# Designing a nanobody against a DUF4274 protein

The target is a DUF4274 domain-containing protein from Gammaproteobacteria.

Target sequence: MTLFIHVPRDATPETLWHMCLDYNWDDGFAFPQAIADHPNCDLAVALELFWLSNAISIYLGEVSNGAYNADWRCFCSSITQRILSGHYVQGATSFQVPLTKVQIYKYRKLGVPSLLLGGSWSV

Starting nanobody, numbered sequentially like the target: EVQLVESGGGVVQPGGSLRLSCVASRISRRLYNMAWYRQTPGNQRDWLATINIRGLKLYADSVKGRFTVSRDNAKNTVYLQMNSLRPEDTALYYCRDDLLGYWGQGTLVTVSS

Folding the sequences together gives this model.
Amino acid sequence: MTLFIHVPRDATPETLWHMCLDYNWDDGFAFPQAIADHPNCDLAVALELFWLSNAISIYLGEVSNGAYNADWRCFCSSITQRILSGHYVQGATSFQVPLTKVQIYKYRKLGVPSLLLGGSWSV
Amino acid sequence: EVQLVESGGGVVQPGGSLRLSCVASRISRRLYNMAWYRQTPGNQRDWLATINIRGLKLYADSVKGRFTVSRDNAKNTVYLQMNSLRPEDTALYYCRDDLLGYWGQGTLVTVSS
Repeated sequence: MTLFIHVPRDATPETLWHMCLDYNWDDGFAFPQAIADHPNCDLAVALELFWLSNAISIYLGEVSNGAYNADWRCFCSSITQRILSGHYVQGATSFQVPLTKVQIYKYRKLGVPSLLLGGSWSV
Repeated sequence: EVQLVESGGGVVQPGGSLRLSCVASRISRRLYNMAWYRQTPGNQRDWLATINIRGLKLYADSVKGRFTVSRDNAKNTVYLQMNSLRPEDTALYYCRDDLLGYWGQGTLVTVSS
């Protein structure tokens, strides 16, 4: 049976990133959570998960509630909290946020931390 | 930049169905999250459904079970299948690129006997 997909413990951040991009999110959140929990999941992979899951909408309070979305809310809250608390380290790859300069500015004015926007340099 | 064009609106009787389309202009960036909203005069736009590039689908409670969102990434198109339509579904329907905040011009749906 191939229904139980294992994420190899030695998977590189690049491998994890490709797994995120290939995953059908209609299949639920167990696999994305396994990526988020992986010891080699770096900040770039975690940010990809954040944006692919539409977690920005929860962070901004733009999503209506509903029982049908509970697993999504749980995943999004967890990955957001982990990113913002510094759980993930910067690796060799960098995340390129799919936003224009205008949109980045608007999100910053709304209080979105630069870390979620793919911030490049701490200086 | 993204240009979004909705189509498929019209007049239907209660209980009827419509399928809306939203075509995004081709640009060099990926579309991650697309959403459908609707608006009646004097009210804020109400979120209805979201679909991302990798199959995530979310629905407002008011439309779950009646509306279905889907996408065709090769065509940069998102669809909203609306079944069991009611007079209160009468509205101007918009698609939105949630990541970038771009809105289409909207397509009018009227549900009346």

The structures here are models, so every effect on binding is a prediction rather than a measurement.

## CDR2 and its neighbours

What does Tyr59→Phe do to the starting design, our first template? The binder's Tyr59, in CDR2, hydrogen-bonds through its backbone to target Asn69.

Prediction: The variant ranks about the same, and the template stays. Phenylalanine keeps the backbone bond, and the tyrosine hydroxyl appears dispensable.

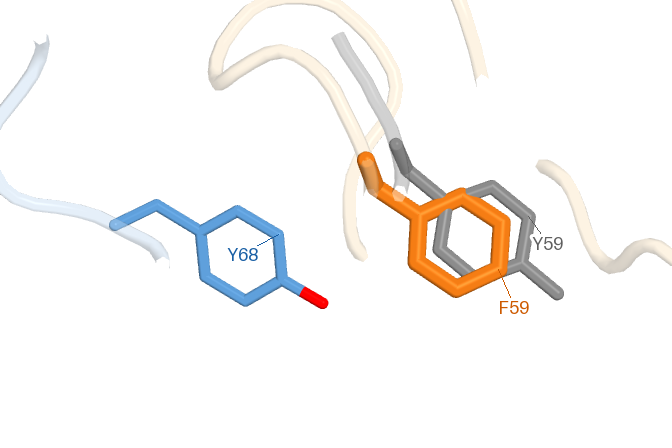
Tyr59→Phe beside target Tyr68, with the old side chain gray, the new one orange and the target blue. Dashes in these pictures mark polar contacts in a single prediction; only those that persist from model to model count as bonds in the text.

What happens with Asn52→Lys and Leu56→Phe in CDR2, plus Leu99→Ile and Leu100→Phe in CDR3? Asn52 hydrogen-bonds to the backbone of target Leu52, and Leu56 lies against target Phe29, Ser53 and Trp72. The binder's Leu99 meets target Trp51, Pro98, Leu99 and Tyr107, while Leu100 touches target Gln103.

Prediction: Binding is predicted to be far weaker, and the variant is dropped. No reliable complex emerges. The new shapes may fit poorly, but no single mutation can be blamed.

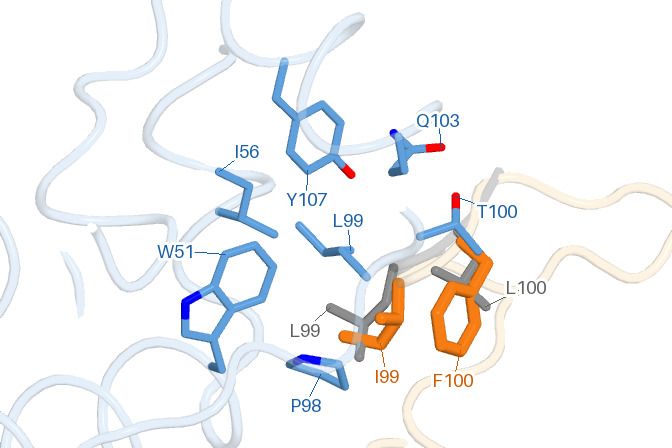
Leu99→Ile and Leu100→Phe, overlaid on the template's pose, near target Trp51, Pro98, Leu99 and Gln103.

How does CDR2 respond to Gly55→Asp with Leu56→Trp? Gly55 only grazes target Asn24, Trp25 and Asp26, while Leu56 sits by target Phe29.

Prediction: The pair ranks far worse and is set aside. Its placement is uncertain. Aspartate could repel target Asp26, or tryptophan could overfill the leucine's space.

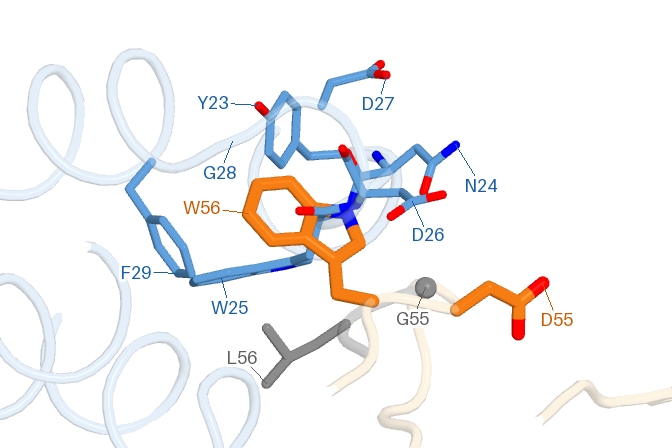
Gly55→Asp and Leu56→Trp, superimposed on the template's pose, beside target Asn24, Trp25, Asp26 and Phe29.

And what of Asn33→Gly in CDR1, with Asn52→Ser, Gly55→Ser and Leu56→Thr? Asn33 hydrogen-bonds to target Asn54, and the other three are the CDR2 residues near target Leu52, Asp26 and Phe29.

Prediction: Affinity is computed to be much lower, so the template stands. The model finds no convincing binding mode. Shortening three contacting side chains together plausibly leaves gaps and removes hydrogen bonds.

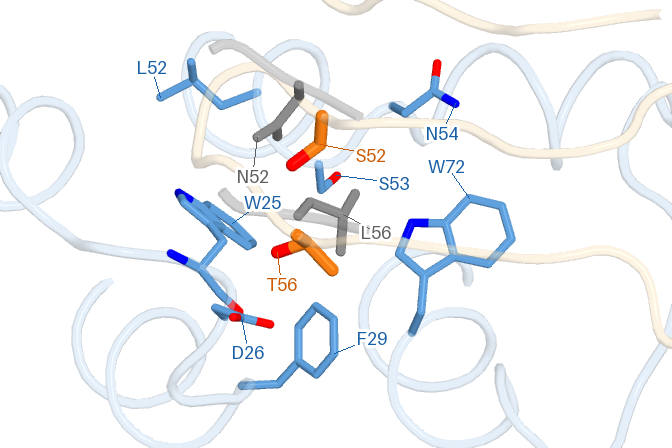
Leu56→Thr and Asn52→Ser, placed on the template's pose, near target Phe29, Leu52, Ser53 and Trp72.

How does Tyr59→Lys fare? It exchanges a ring for a flexible, charged chain at the binder position whose backbone bonds to target Asn69.

Prediction: This variant ranks better and becomes the template. Lys59 keeps the bond and rests against target Tyr68, as lysine's long chain often does on aromatic rings. Elsewhere, binder Arg30 gains a salt bridge to target Glu48 and binder Lys57 reaches target Asp26, so the benefit may not be purely local.

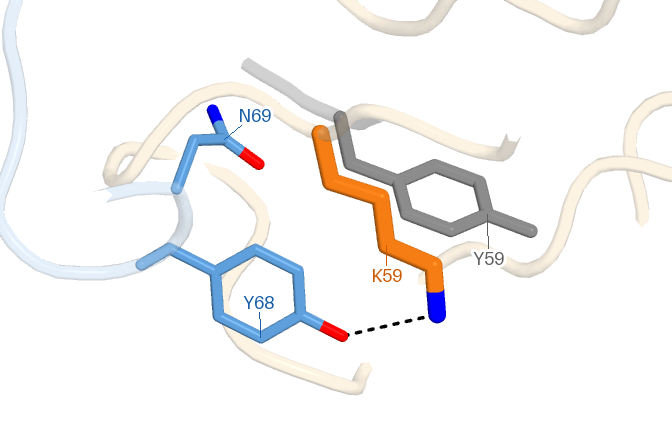
Tyr59→Lys next to target Tyr68 and Asn69.

## The surface around target Trp51 and Asn54

What follows from Asn33→Tyr together with Asn52→Thr? These binder asparagines hydrogen-bond to target Asn54 and the backbone of target Leu52, respectively.

Prediction: Binding is predicted to be stronger, and both mutations enter the template. Tyr33 covers target Trp51, Asn54 and Ile56 and hydrogen-bonds to the Trp51 backbone. Thr52 makes only slight contact, and binder Arg30 loses its salt bridge. Tyrosine offers a broad face and a polar tip, which seem to suit this mixed surface, though the pair shares the credit.

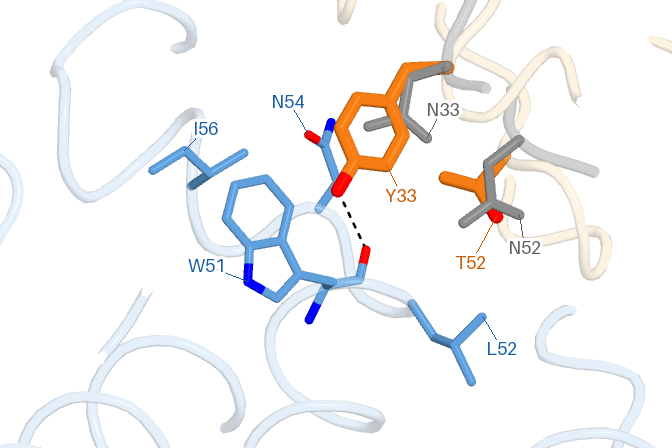
Asn33→Tyr and Asn52→Thr with target Trp51, Leu52, Asn54 and Ile56.

Where do Tyr33→Glu and Gly55→Asn take the design? The binder's Tyr33 spans target Trp51, Asn54 and Ile56, while Gly55 hardly engages the target.

Prediction: The combination is predicted to be very damaging and is discarded. Glu33 makes only a hydrogen bond to target Asn54. Asn55 touches target Asn24 and bonds backbone to backbone with Asp26, but these additions probably cannot replace the ring's packing.

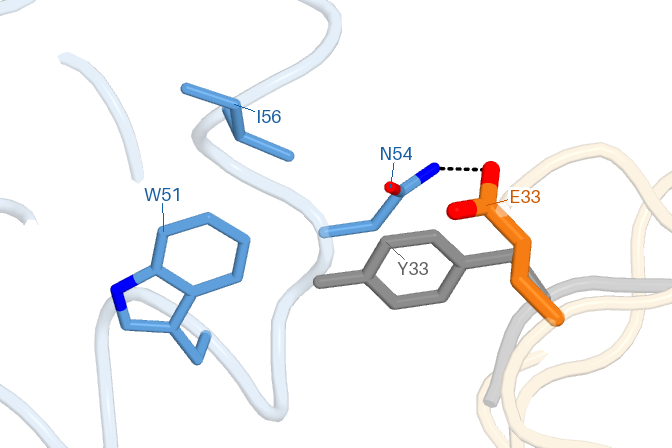
Tyr33→Glu facing target Trp51, Asn54 and Ile56.

## CDR2 and the flanking loops

What does Leu58→Phe do on its own? This CDR2 leucine rests on target Asn69 and Trp72.

Prediction: It ranks far worse, and leucine stays. Phe58 actually reaches more of the target, touching Asn54, Ala67, Tyr68 and Trp72. However, binder Trp47, Lys57 and Asp61 lose contacts with target Val63, Asp26 and Gly66. The ring may wedge the surfaces out of register, so additional contacts need not mean a better fit.

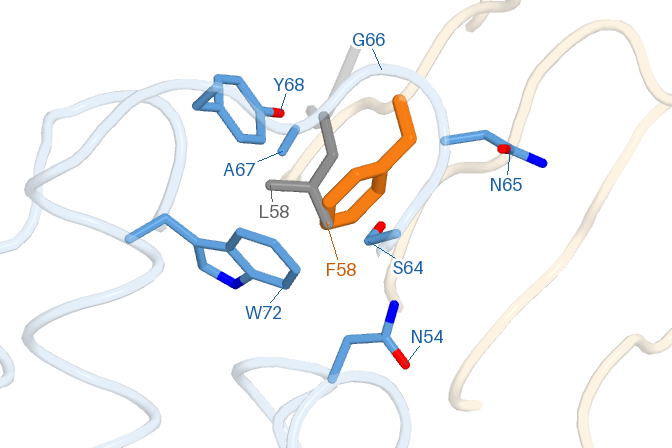
Leu58→Phe among target Asn54, Ala67, Tyr68 and Trp72.

How do Tyr32→Arg, Thr52→Ser, Arg54→His and Leu58→Tyr behave together? Binder Tyr32 lies on target Pro98, Thr52 brushes target Leu52, and Leu58 contacts target Asn69 and Trp72. Binder Arg54 rests on target Trp25 and hydrogen-bonds to the backbone of target Leu21, Asp22 and Tyr23.

Prediction: Computed affinity is much lower, and the template is unchanged. The complex cannot be modelled with confidence. Histidine probably lacks arginine's reach, and a ring at 58 has already proved costly, but the causes are not separated.

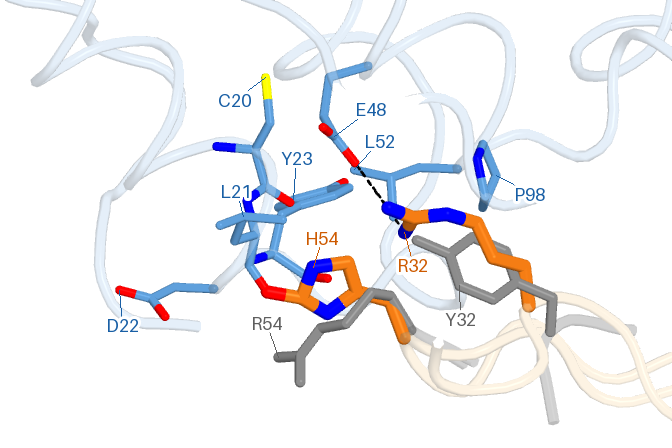
Arg54→His and Tyr32→Arg near target Leu21, Asp22, Tyr23 and Pro98.

What about Thr52→Val, Ile53→Gly, Leu56→Phe and Leu99→Phe? The binder's Thr52 and Ile53 skim target Leu52, and its Leu56 meets target Phe29 and Ser53. Its Leu99 nestles against target Trp51, Pro98 and Leu99.

Prediction: This set ranks far worse and is not kept. It has no dependable pose. Rings may crowd the two leucine sites, or glycine may loosen CDR2.

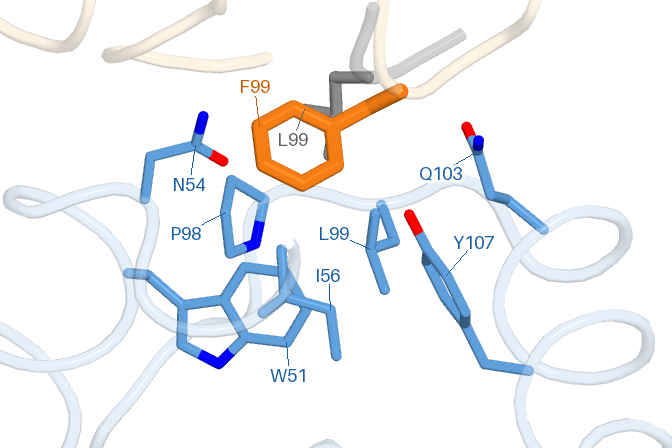
Leu99→Phe near target Trp51, Pro98, Leu99 and Gln103.

## The CDR2 tip and CDR1

What is the effect of Gly55→Arg? The binder's glycine sits just at the edge of contact with target Asn24, Trp25 and Asp26.

Prediction: The mutation is predicted to be tolerated, with no clear gain, so glycine remains. Arg55 leans on target Asn24 but forms no salt bridge with Asp26, while binder Leu58 loses touch with target Asn69. There seems to be room here for a long side chain.

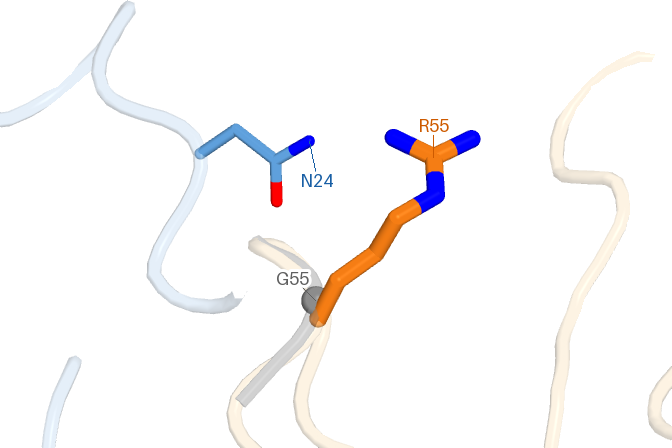
Gly55→Arg beside target Asn24.

What if Gly55→Arg comes with Arg30→Pro, Leu31→Ile and Lys59→Phe? Binder Arg30 and Leu31, in CDR1, have no lasting target contact in this template. Lys59 packs against and hydrogen-bonds to target Tyr68, besides its backbone bond to Asn69.

Prediction: Affinity is predicted to be higher, and all four mutations join the template. Arg55 touches target Asn24 and makes a backbone bond with Asp26, while Phe59 keeps only the Asn69 bond. Pro30 and Ile31 have no steady partners, but neighbouring Arg29 now hydrogen-bonds to the backbone of target Pro98. Proline may help set the shape of CDR1, although no variant isolates that effect.

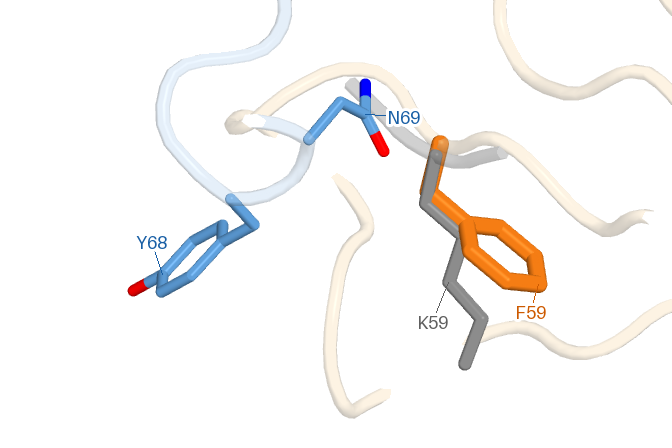
Lys59→Phe alongside target Tyr68 and Asn69.

How does the design take Tyr33→Phe with Arg55→Gly? Binder Tyr33 bonds to the target's Trp51 backbone and covers Asn54 and Ile56, while Arg55 contacts target Asn24 and Asp26.

Prediction: The variant ranks worse, so both template residues stay. Phe33 packs against target Trp51, Asn54 and Ile56 but lacks the hydrogen bond. Gly55 keeps the Asp26 backbone bond and loses Asn24. Since glycine and arginine tied earlier, the missing hydroxyl is the likelier cause.

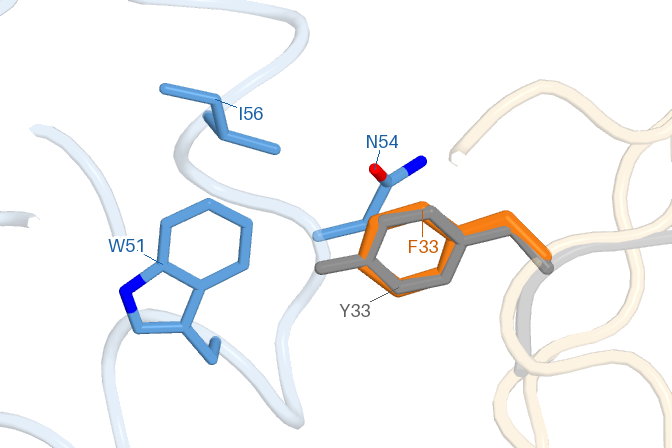
Tyr33→Phe against target Trp51, Asn54 and Ile56.

## Along CDR2, and into CDR3

What does Thr52→Ile change? The binder's threonine makes only glancing contact with target Leu52 and Asn54.

Prediction: Modelled binding is far weaker, and threonine is retained. No trustworthy pose is found. Isoleucine is larger and lacks a hydroxyl, so this spot may be cramped or need a polar group. A residue with little contact can still be hard to replace.

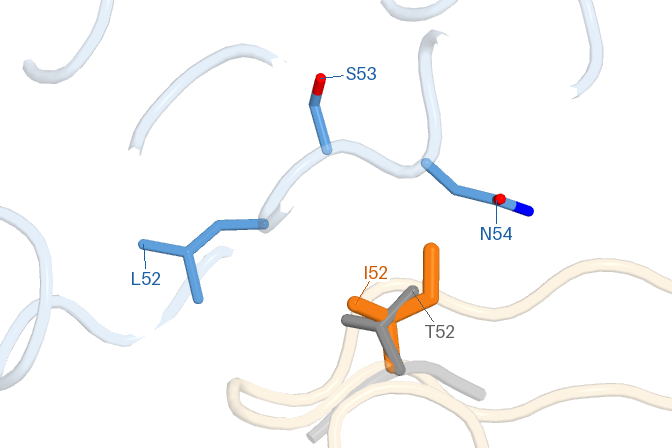
Thr52→Ile near target Leu52, Ser53 and Asn54.

And Arg55→Trp? The binder's arginine lies on target Asn24, with its backbone bonded to that of Asp26.

Prediction: The ranking is essentially level, and arginine stays. Tryptophan preserves both contacts, suggesting that positive charge matters little at this position.

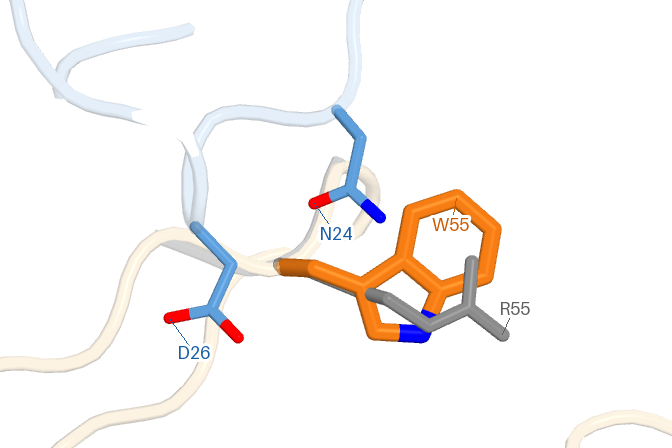
Arg55→Trp by target Asn24 and Asp26.

What comes of Leu58→Lys with Leu99→Tyr? Binder Leu58 meets target Asn69 and Trp72. Binder Leu99 fits against target Trp51, Pro98 and Leu99, with a backbone bond to Gln103.

Prediction: These mutations are predicted to be severely damaging, and neither is adopted. The binder's position becomes uncertain. Burying a charge at 58 or crowding the nonpolar patch at 99 could each be responsible.

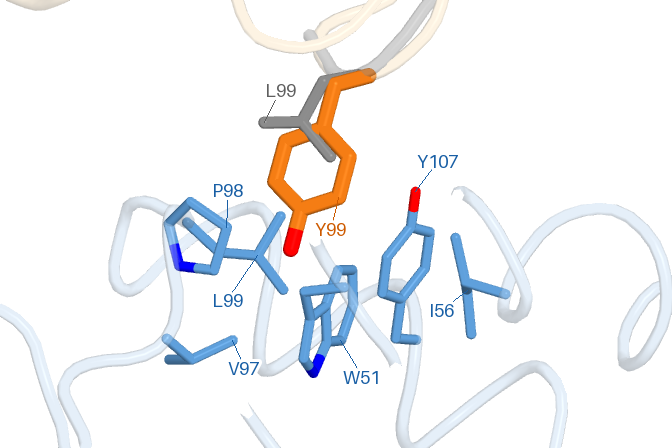
Leu99→Tyr, laid over the template's pose, near target Trp51, Pro98, Leu99 and Tyr107.

How does Lys57→Asn affect the interface? This CDR2 lysine lies against target Asp26 and forms a salt bridge with it.

Prediction: Computed affinity is about the same, and the template keeps lysine. Asn57 has no persistent target contact. The bridge apparently adds little, perhaps because water competes for both charges.

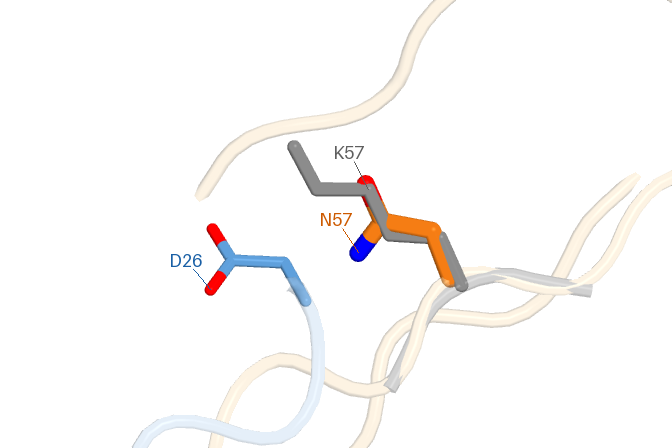
Lys57→Asn near target Asp26.

## CDR1 opposite target Trp51

What does Tyr33→Arg do alone? The binder's tyrosine packs against target Asn54 and Ile56 and hydrogen-bonds to the Trp51 backbone.

Prediction: It ranks far worse, and tyrosine stays. Arg33 touches and hydrogen-bonds to target Asn54 but loses Trp51 and Ile56, and binder Arg29 loses its bond to target Pro98. Together with the glutamate variant, this suggests that a charged chain of either sign is a poor substitute for the ring.

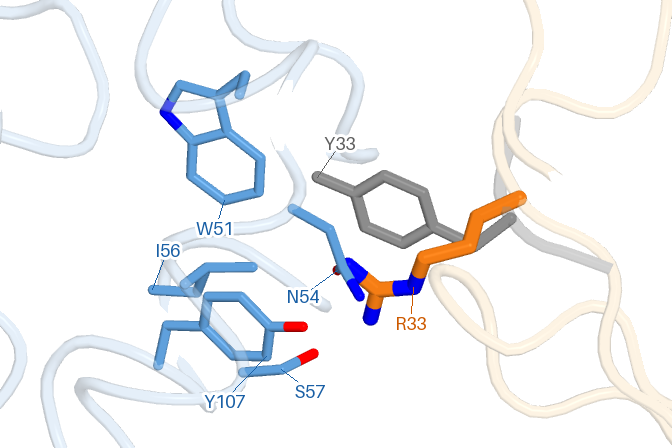
Tyr33→Arg among target Trp51, Asn54 and Ile56.

## What this target wants

The best design carries Arg30→Pro, Leu31→Ile, Asn33→Tyr, Asn52→Thr, Gly55→Arg and Tyr59→Phe. It ranks far better than the start, and its interface is predicted with confidence.

Final sequence: EVQLVESGGGVVQPGGSLRLSCVASRISRPIYYMAWYRQTPGNQRDWLATITIRRLKLFADSVKGRFTVSRDNAKNTVYLQMNSLRPEDTALYYCRDDLLGYWGQGTLVTVSS

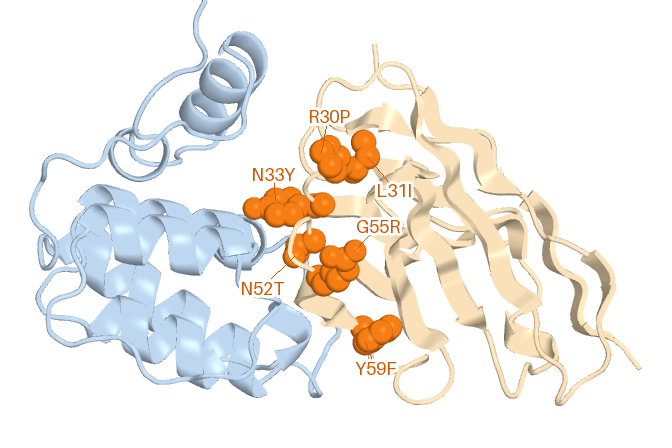
The whole final complex, with the target pale blue, the binder pale orange and the side chains that differ from the start as orange spheres.

The predictions favor tyrosine at binder position 33, with its ring on target Asn54 and Ile56 and a hydrogen bond to the Trp51 backbone. They favor small, polar threonine at 52 and compact leucine at 58, against target Asn69 and Trp72.

They also support keeping binder Arg54 by target Leu21 and Trp25, Leu56 by target Phe29, and Leu99 on the target's Trp51 and Pro98 patch, though these were only changed alongside other positions. Pro30 and Ile31 likewise earn their place only as part of a group.

There is more freedom at binder 55, which accepts glycine, arginine or tryptophan, and at 57, whose salt bridge appears optional. Position 59 keeps its backbone bond with tyrosine, lysine or phenylalanine, with lysine ranking above tyrosine as a single mutation.

The predictions argue against charge at 33, isoleucine at 52 and a ring at 58 and, less certainly, against bulky aromatics at 56 and 99.